Reasoning through nanobody mutations against a DUF3969 family protein

The target is a DUF3969 family protein from Marininema halotolerans, or possibly one domain of it: MKIEVNKKVEMEQLSLVICIGLLQAFKEGALTLEEIEQYFFSPYTAKKLEQIGLDKKITDIVWMGCELEDIASLIPGELNNEISSLINVSLKEIDKIKNKQLPDKLLR

The starting nanobody, numbered sequentially along its chain, is: QVQLVESGGGLVQAGGSLRLSCAASGSIASDFIAGWYRQAPGKQRELVAAITRFGRIFYADSVKGRFTLSRDNAKNTVYLQMNSLKPEDTAVYYCNVKDNRQYWGQGTQVTVSS

Modelled complex:
Amino acid sequence: MKIEVNKKVEMEQLSLVICIGLLQAFKEGALTLEEIEQYFFSPYTAKKLEQIGLDKKITDIVWMGCELEDIASLIPGELNNEISSLINVSLKEIDKIKNKQLPDKLLR
Amino acid sequence: QVQLVESGGGLVQAGGSLRLSCAASGSIASDFIAGWYRQAPGKQRELVAAITRFGRIFYADSVKGRFTLSRDNAKNTVYLQMNSLKPEDTAVYYCNVKDNRQYWGQGTQVTVSS
Repeated sequence: MKIEVNKKVEMEQLSLVICIGLLQAFKEGALTLEEIEQYFFSPYTAKKLEQIGLDKKITDIVWMGCELEDIASLIPGELNNEISSLINVSLKEIDKIKNKQLPDKLLR
Repeated sequence: QVQLVESGGGLVQAGGSLRLSCAASGSIASDFIAGWYRQAPGKQRELVAAITRFGRIFYADSVKGRFTLSRDNAKNTVYLQMNSLKPEDTAVYYCNVKDNRQYWGQGTQVTVSS
């Protein structure tokens, strides 16, 4: 399966949707922390999105997701609050992007 | 190797203040994560305060408004300013620092007399 996104705004929207989906799946126990890190919350992904030129607010969400393992080890009582905060920030960033044209189909 | 040296502990009367320092010797990444933990006799070690690489600070509810954590990246040092100290703050305080490895200090005693 290949997913293709050519417009920067669509890349930003998709990245935020991926963040929300992975964070919610982790919160509900459907995915492990290692799995969401492998999918998206890694320095590799953050640097790749920076190279593409995505908005810093979005790449910061990815970087903050990279800290979840350290939060779990240092301050585990704050883990759920941090997950919820990242989801809320991601939703807020999606709201800022609203009123664009319909996105192109993702699958190729 | 990295060693952590805690200092600033001691005996203080209730309502008093202490400033703890934790200095990392050796080579450590400038974006280190750090925290202070404490352990009273017969109790489990508990978080007091922690700072992430983005500079976000978390406090235990029991110390909010009284303790202030700060980090000096140029000196590889973490500070815990403890104000309005209570007897229940009596414990050994441990510094924890992490970059790609985790380091623990030996601990510094804080005793708050009534």

All structures and binding outcomes here are computed predictions, not measurements.

Does Phe58→Asn/Lys98→Ile make the starting nanobody a better or a worse binder? A worse one, by prediction. Binder Phe58, in CDR2, rests against target Ile75, while Lys98, in CDR3, only grazes target Ser73. The variant cannot be placed reliably on the target. Trading a greasy ring for a small amide may remove useful hydrophobic contact, though either mutation could be responsible. The starting design remains the current lead.

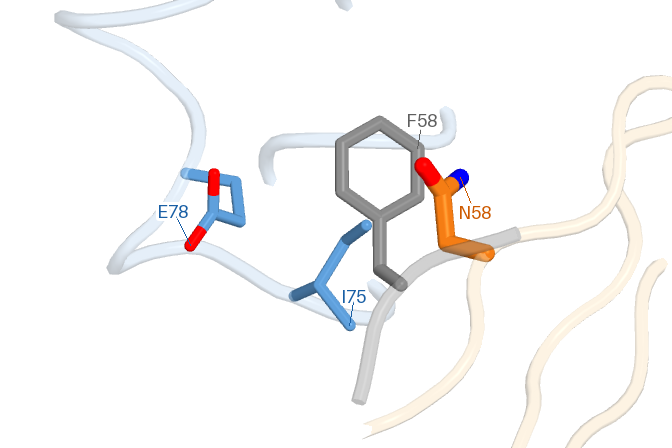
Phe58→Asn near target Ile75 and Glu78, with the old side chain gray, the new one orange and target residues blue. Only one of the repeated predictions is pictured each time, with dashes for its possible hydrogen bonds; the text goes by what most predictions agree on, which may be fewer bonds.

Does the Phe54→Ala/Phe58→Trp variant retain, exceed or fall short of the current lead's binding? It is predicted to fall short and is dropped. Binder Phe54, also in CDR2, lies against target Trp63 and Glu67, and alanine is probably too short to cover them. Tryptophan adds bulk where Phe58 meets target Ile75. No dependable pose emerges to separate these effects.

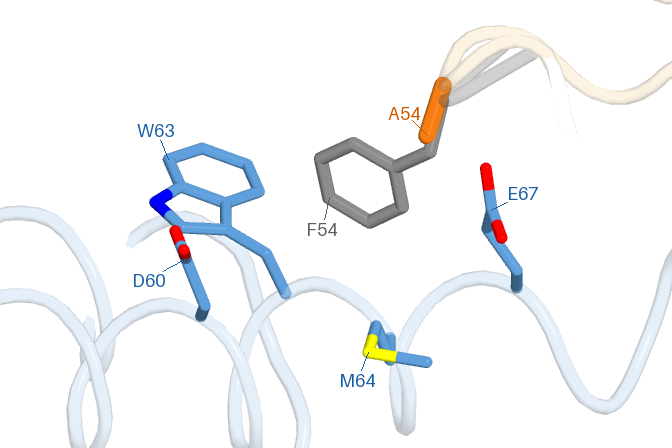
Phe54→Ala, laid onto the earlier design's pose, near target Trp63, Met64 and Glu67.

Say we engineer Phe54→Tyr into the binder: gain, loss or no real change? No real change in predicted binding, so the current lead stays. Tyrosine keeps the contacts with target Trp63 and Glu67 and also reaches Cys66. The ring appears to do the work, with the hydroxyl merely tolerated.

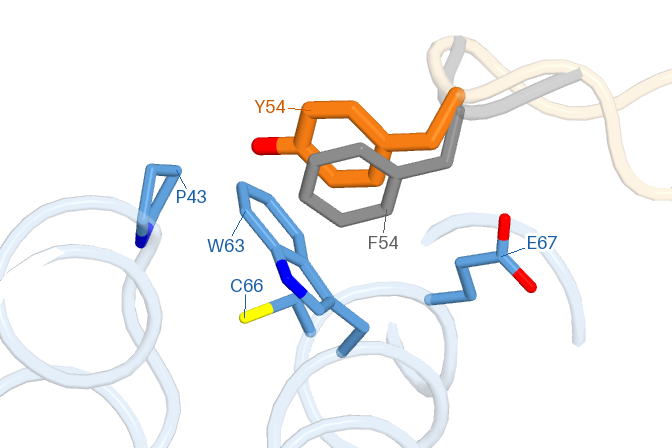
Phe54→Tyr, with the old binder laid onto the new pose, near target Pro43, Trp63, Cys66 and Glu67.

Is it true that Thr52→Asn/Arg53→Tyr leaves binding unaffected? No, predicted binding drops, and the pair is discarded. In the binder's CDR2, Thr52 just brushes target Glu67, and Arg53 has no consistent partner. Such sparse contacts do not explain the loss, and the variant's placement is too uncertain to help.

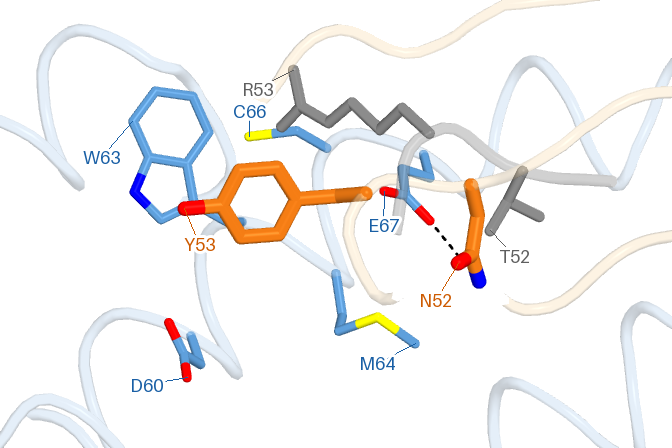
Thr52→Asn/Arg53→Tyr near target Trp63, Cys66 and Glu67.

True or false: the Thr52→Phe/Gln102→Glu variant outperforms the current lead? True, as modelled, and it becomes the current lead. Where threonine hardly reached the target, Phe52 spreads across Glu67, Asp70, Ile71, Leu74 and Ile75 of a target helix and the adjoining loop. The backbones of binder Phe54 and Gly55 gain hydrogen bonds to target Glu67, while framework Tyr37 and Leu47 release target Leu74 and Ile75. Burying the ring is the likely benefit, since binder residue 102 has no steady contact before or after, but neither mutation is tried alone.

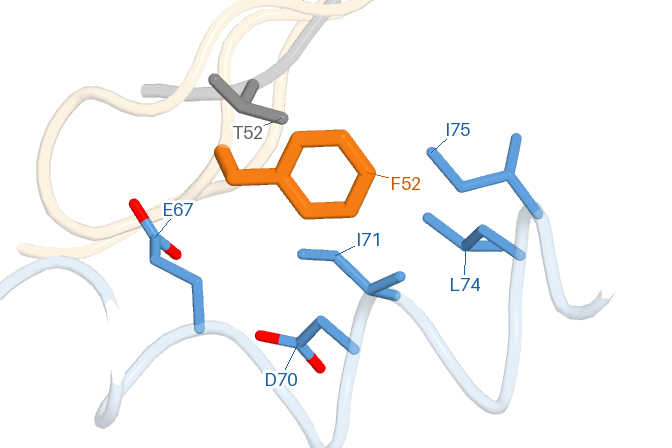
Thr52→Phe among target Glu67, Asp70, Ile71, Leu74 and Ile75.

What is the expected binding outcome of Phe52→Tyr? Probably diminished binding, so phenylalanine stays. Tyrosine keeps most of the ring's contacts but loses target Ile75. The backbone hydrogen bond of binder Arg53 moves from target Glu67 to Asp70, and binder Phe58 leaves target Glu78. A hydroxyl seems to fit poorly in this largely greasy spot, nudging the loop aside.

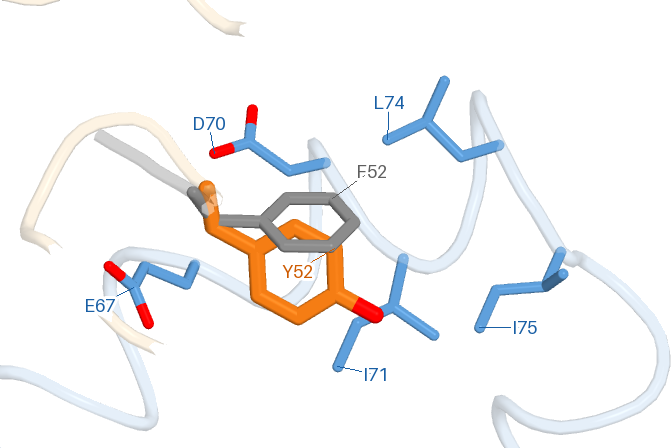
Phe52→Tyr among target Glu67, Asp70, Ile71, Leu74 and Ile75.

Would you judge that Arg56→Trp makes a better or a worse binder? A far better one in the prediction, and it takes over as the current lead. Arginine at this CDR2 position touches target Ile71 and forms a salt bridge with Glu82. Tryptophan gives up the bridge but lies against target Met64, Glu67, Ile71, Ile75 and Glu82, keeping the backbone hydrogen bond to Glu67. Covering this nonpolar surface with a broad ring is apparently worth more than the charge pair.

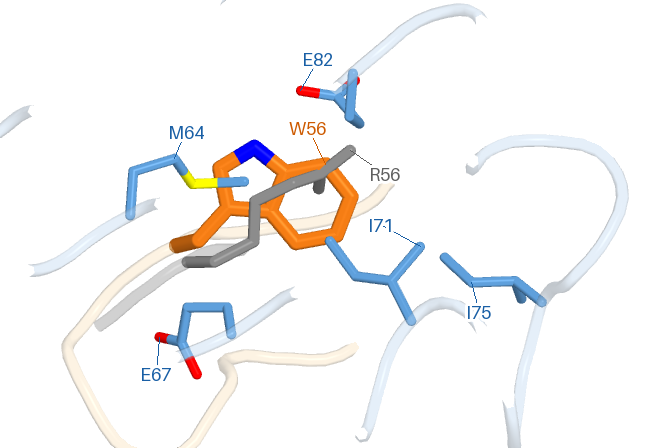
Arg56→Trp among target Met64, Glu67, Ile71, Ile75 and Glu82.

Does Phe54→Arg/Trp56→Arg match, exceed or fall short of the current lead? Its computed binding falls far short, and it is set aside. Binder Arg54 loses the ring's contacts with target Pro43 and Cys66. Arg56 regains the salt bridge to target Glu82 but gives up tryptophan's broad coverage, and binder Gly55 loses its hydrogen bond to target Glu67. Positive charge seems a poor substitute for rings here, despite the acidic neighbors.

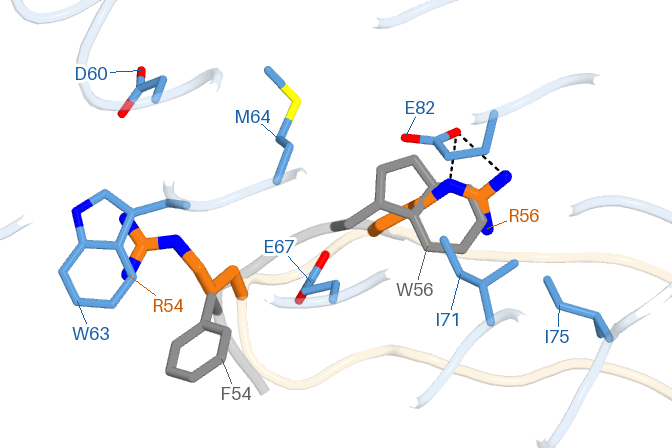
Phe54→Arg/Trp56→Arg near target Trp63, Met64, Glu67, Ile71 and Glu82.

Suppose we introduce Phe52→Thr/Arg53→Asn: gain, loss or no real change? A large predicted loss, leaving the current lead in place. Binder Thr52 offers a hydrogen bond to target Glu67 in place of the ring's wide contact. Asn53 keeps its backbone bond to target Glu67 but loses the salt bridge that Arg53 now makes with target Asp70. Both losses plausibly matter, and new contacts from binder Phe58 and Lys98 do not compensate.

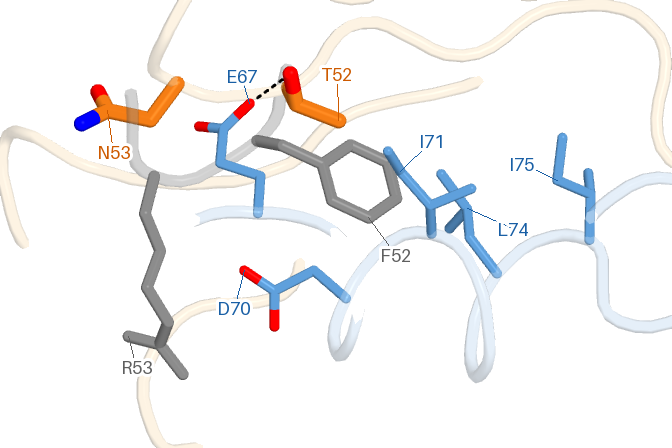
Phe52→Thr/Arg53→Asn near target Glu67, Asp70, Ile71, Leu74 and Ile75.

Is it true that Phe54→Tyr/Trp56→Met leaves binding unaffected? Yes, predicted binding is essentially the same, and the current lead is kept. Binder Tyr54 reproduces phenylalanine's contacts. Met56 still meets target Met64, Glu67 and Ile71, though no longer Ile75 or Glu82. This suggests that position 56 can do without a ring if a sizable nonpolar side chain covers that core patch.

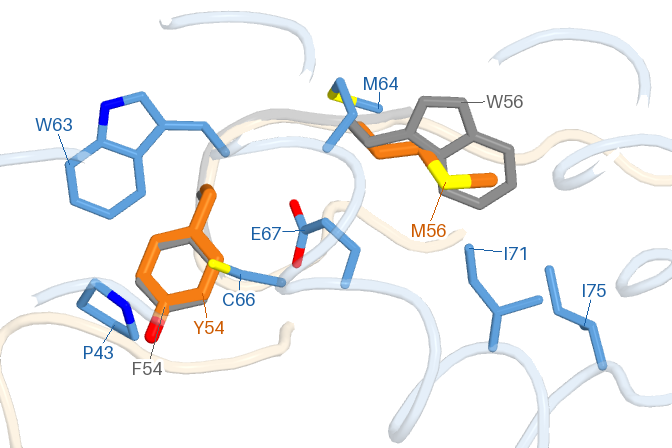
Phe54→Tyr/Trp56→Met near target Trp63, Met64, Glu67 and Ile71.

True or false: Arg53→Tyr/Phe58→Met outperforms the current lead? False, it is predicted to do far worse and is not kept. The pair removes the binder's salt bridge to target Asp70 and the ring that sits against target Ile75 and Glu78. The variant has no trustworthy pose, so the blame cannot be divided.

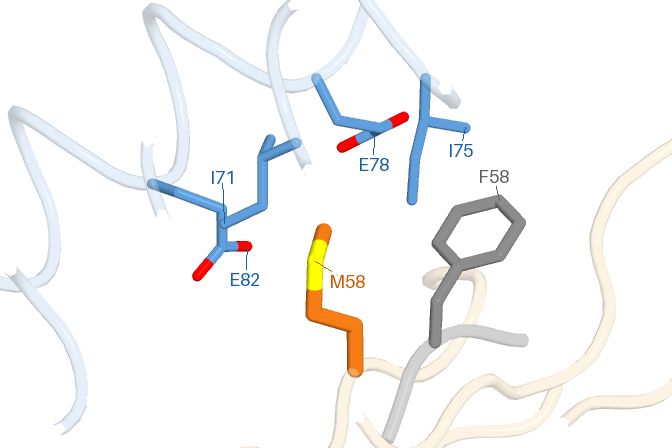
Phe58→Met near target Ile71, Ile75, Glu78 and Glu82.

What is the expected binding outcome of Asp31→Pro/Phe54→Tyr? Probably improved binding, and both mutations pass into the current lead. The contacts do not explain why. Binder residue 31, in CDR1, has no steady target partner in either form, and Tyr54 meets target Pro43, Trp63, Cys66 and Glu67 just as phenylalanine does. Proline might stiffen CDR1 or help by removing a negative charge. Tyrosine's earlier ties point toward it, but proline is never tested alone.

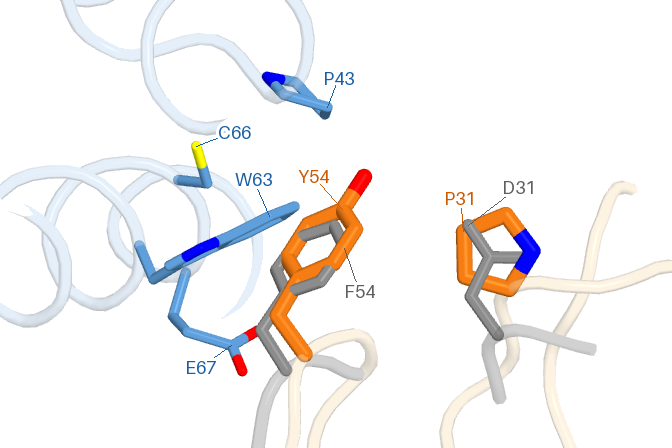
Asp31→Pro/Phe54→Tyr, with target Pro43, Trp63, Cys66 and Glu67 drawn.

Does Arg53→Asp turn the current lead into a better or a worse binder? A far worse one, as computed, so arginine stays. The backbone hydrogen bond to target Glu67 survives, but the salt bridge to target Asp70 goes, and binder Tyr54 slips off target Pro43. This lone mutation suggests that charge matters here: aspartate removes an attraction and probably adds repulsion beside the acidic pair.

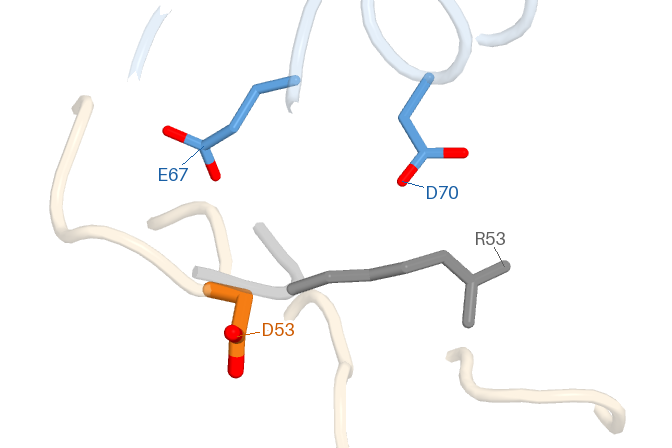
Arg53→Asp near target Glu67 and Asp70.

Does Tyr54→Leu/Gly55→Tyr retain, exceed or fall short of the current lead's binding? It is predicted to fall well short and is dropped. Binder Leu54 misses target Pro43 and Cys66. Tyr55 reaches target Asp60 and Trp63, but binder Phe52 loses target Glu67, and binder Trp56 loses target Ile75 while gaining Leu86. Leucine may cover too little, or the CDR2 turn may need glycine's flexibility.

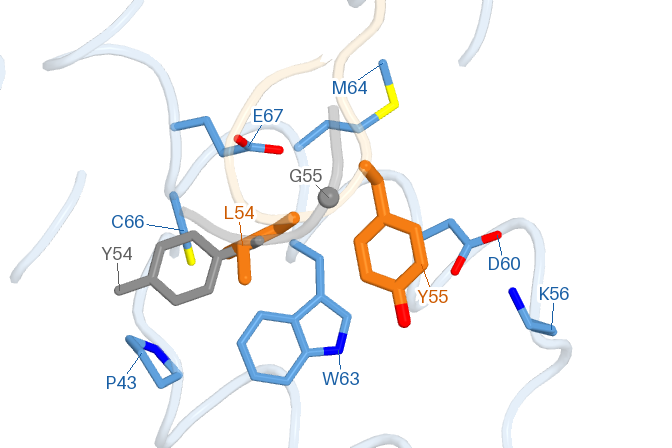
Tyr54→Leu/Gly55→Tyr near target Pro43, Asp60, Trp63, Cys66 and Glu67.

Say we make Tyr54→His/Trp56→Tyr: gain, loss or no real change? A large loss in modelled binding, so the current lead holds. Binder His54 no longer reaches target Pro43. Tyr56 gains a hydrogen bond to target Glu82 but loses Ile75, and binder Phe52 parts from target Glu67. Since Met56 also misses Ile75 at no evident overall cost, the greater polarity of the new rings is a likelier cause, though their shares are unknown.

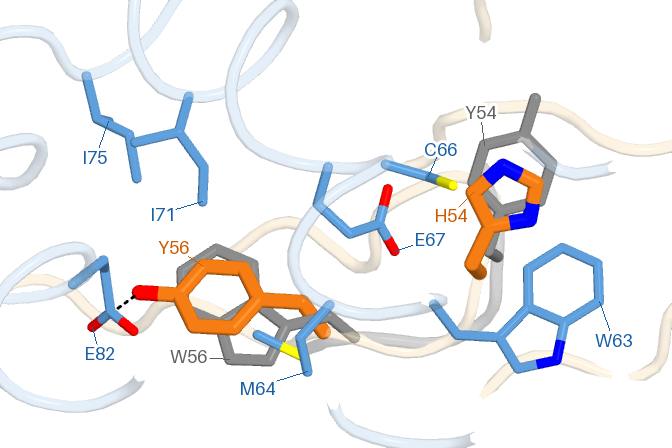
Tyr54→His/Trp56→Tyr near target Trp63, Met64, Glu67, Ile75 and Glu82.

Is it true that Phe52→Ile/Gly55→Arg leaves binding unaffected? No, predicted binding drops sharply, and neither mutation is kept. Binder Ile52 is hydrophobic but loses target Ile71, Leu74 and Ile75, suggesting that reach and shape count too. Binder Arg55 forms a salt bridge with target Asp60 and touches Trp63 and Met64, yet it also sits near the like-charged target Lys56. Either mutation could drive the decline.

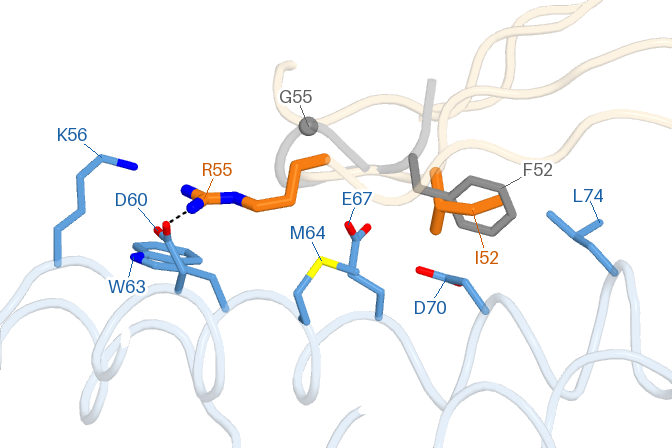
Phe52→Ile/Gly55→Arg near target Lys56, Asp60, Glu67, Asp70 and Leu74.

True or false: Ala29→Ser/Phe52→Thr outperforms the current lead? False, it is expected to bind far worse and is discarded. Binder residue 29, in CDR1, has no steady target contact either way. Thr52 hydrogen-bonds to target Glu67 and touches Asp70, but leaves Ile71, Leu74 and Ile75, while binder Phe58 loses target Glu78. The missing ring is the probable cause, in line with the other replacements of Phe52.

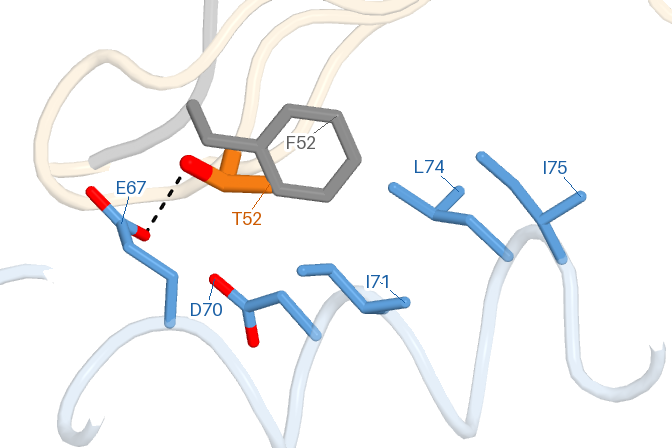
Phe52→Thr near target Glu67, Asp70, Ile71, Leu74 and Ile75.

The best design overall carries Asp31→Pro/Thr52→Phe/Phe54→Tyr/Arg56→Trp/Gln102→Glu. It has a confidently modelled interface and is predicted to bind far better than the start. Its sequence is: QVQLVESGGGLVQAGGSLRLSCAASGSIASPFIAGWYRQAPGKQRELVAAIFRYGWIFYADSVKGRFTLSRDNAKNTVYLQMNSLKPEDTAVYYCNVKDNREYWGQGTQVTVSS

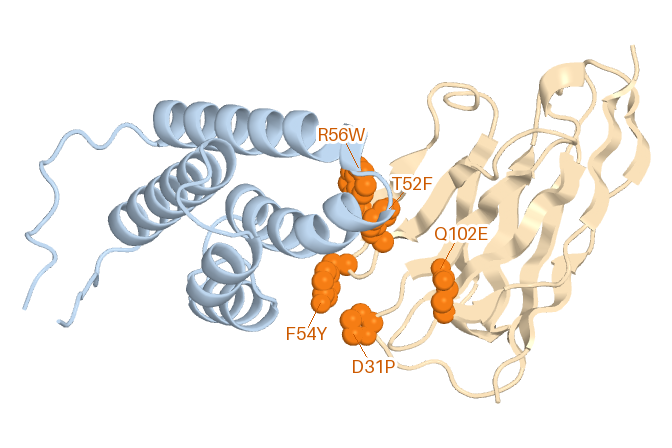
The final complex, with the target pale blue, the binder pale orange and side chains that differ from the start as orange spheres.

What, then, does this target want? The predictions favor a CDR2 loop that covers its mostly helical site with large nonpolar side chains while the backbone of binder residues 53 to 56 hydrogen-bonds to target Glu67. Binder position 52 does best with phenylalanine against target Ile71, Leu74 and Ile75. Position 53 favors arginine, paired with target Asp70, and position 54 takes phenylalanine or tyrosine over target Pro43, Trp63 and Cys66. Position 56 favors tryptophan across target Met64 and Ile71, with methionine a plausible alternative. Binder Ile33, against target Asp70 and Leu74, completes the interface but is never varied.

The predictions also favor keeping binder Gly55 and Phe58, the latter against target Ile75 and Glu78, although both are replaced only in paired mutations. They argue against a smaller or hydroxyl-bearing side chain at 52, a negative charge at 53, and giving up nonpolar coverage at 54 and 56 for an extra salt bridge or hydrogen bond.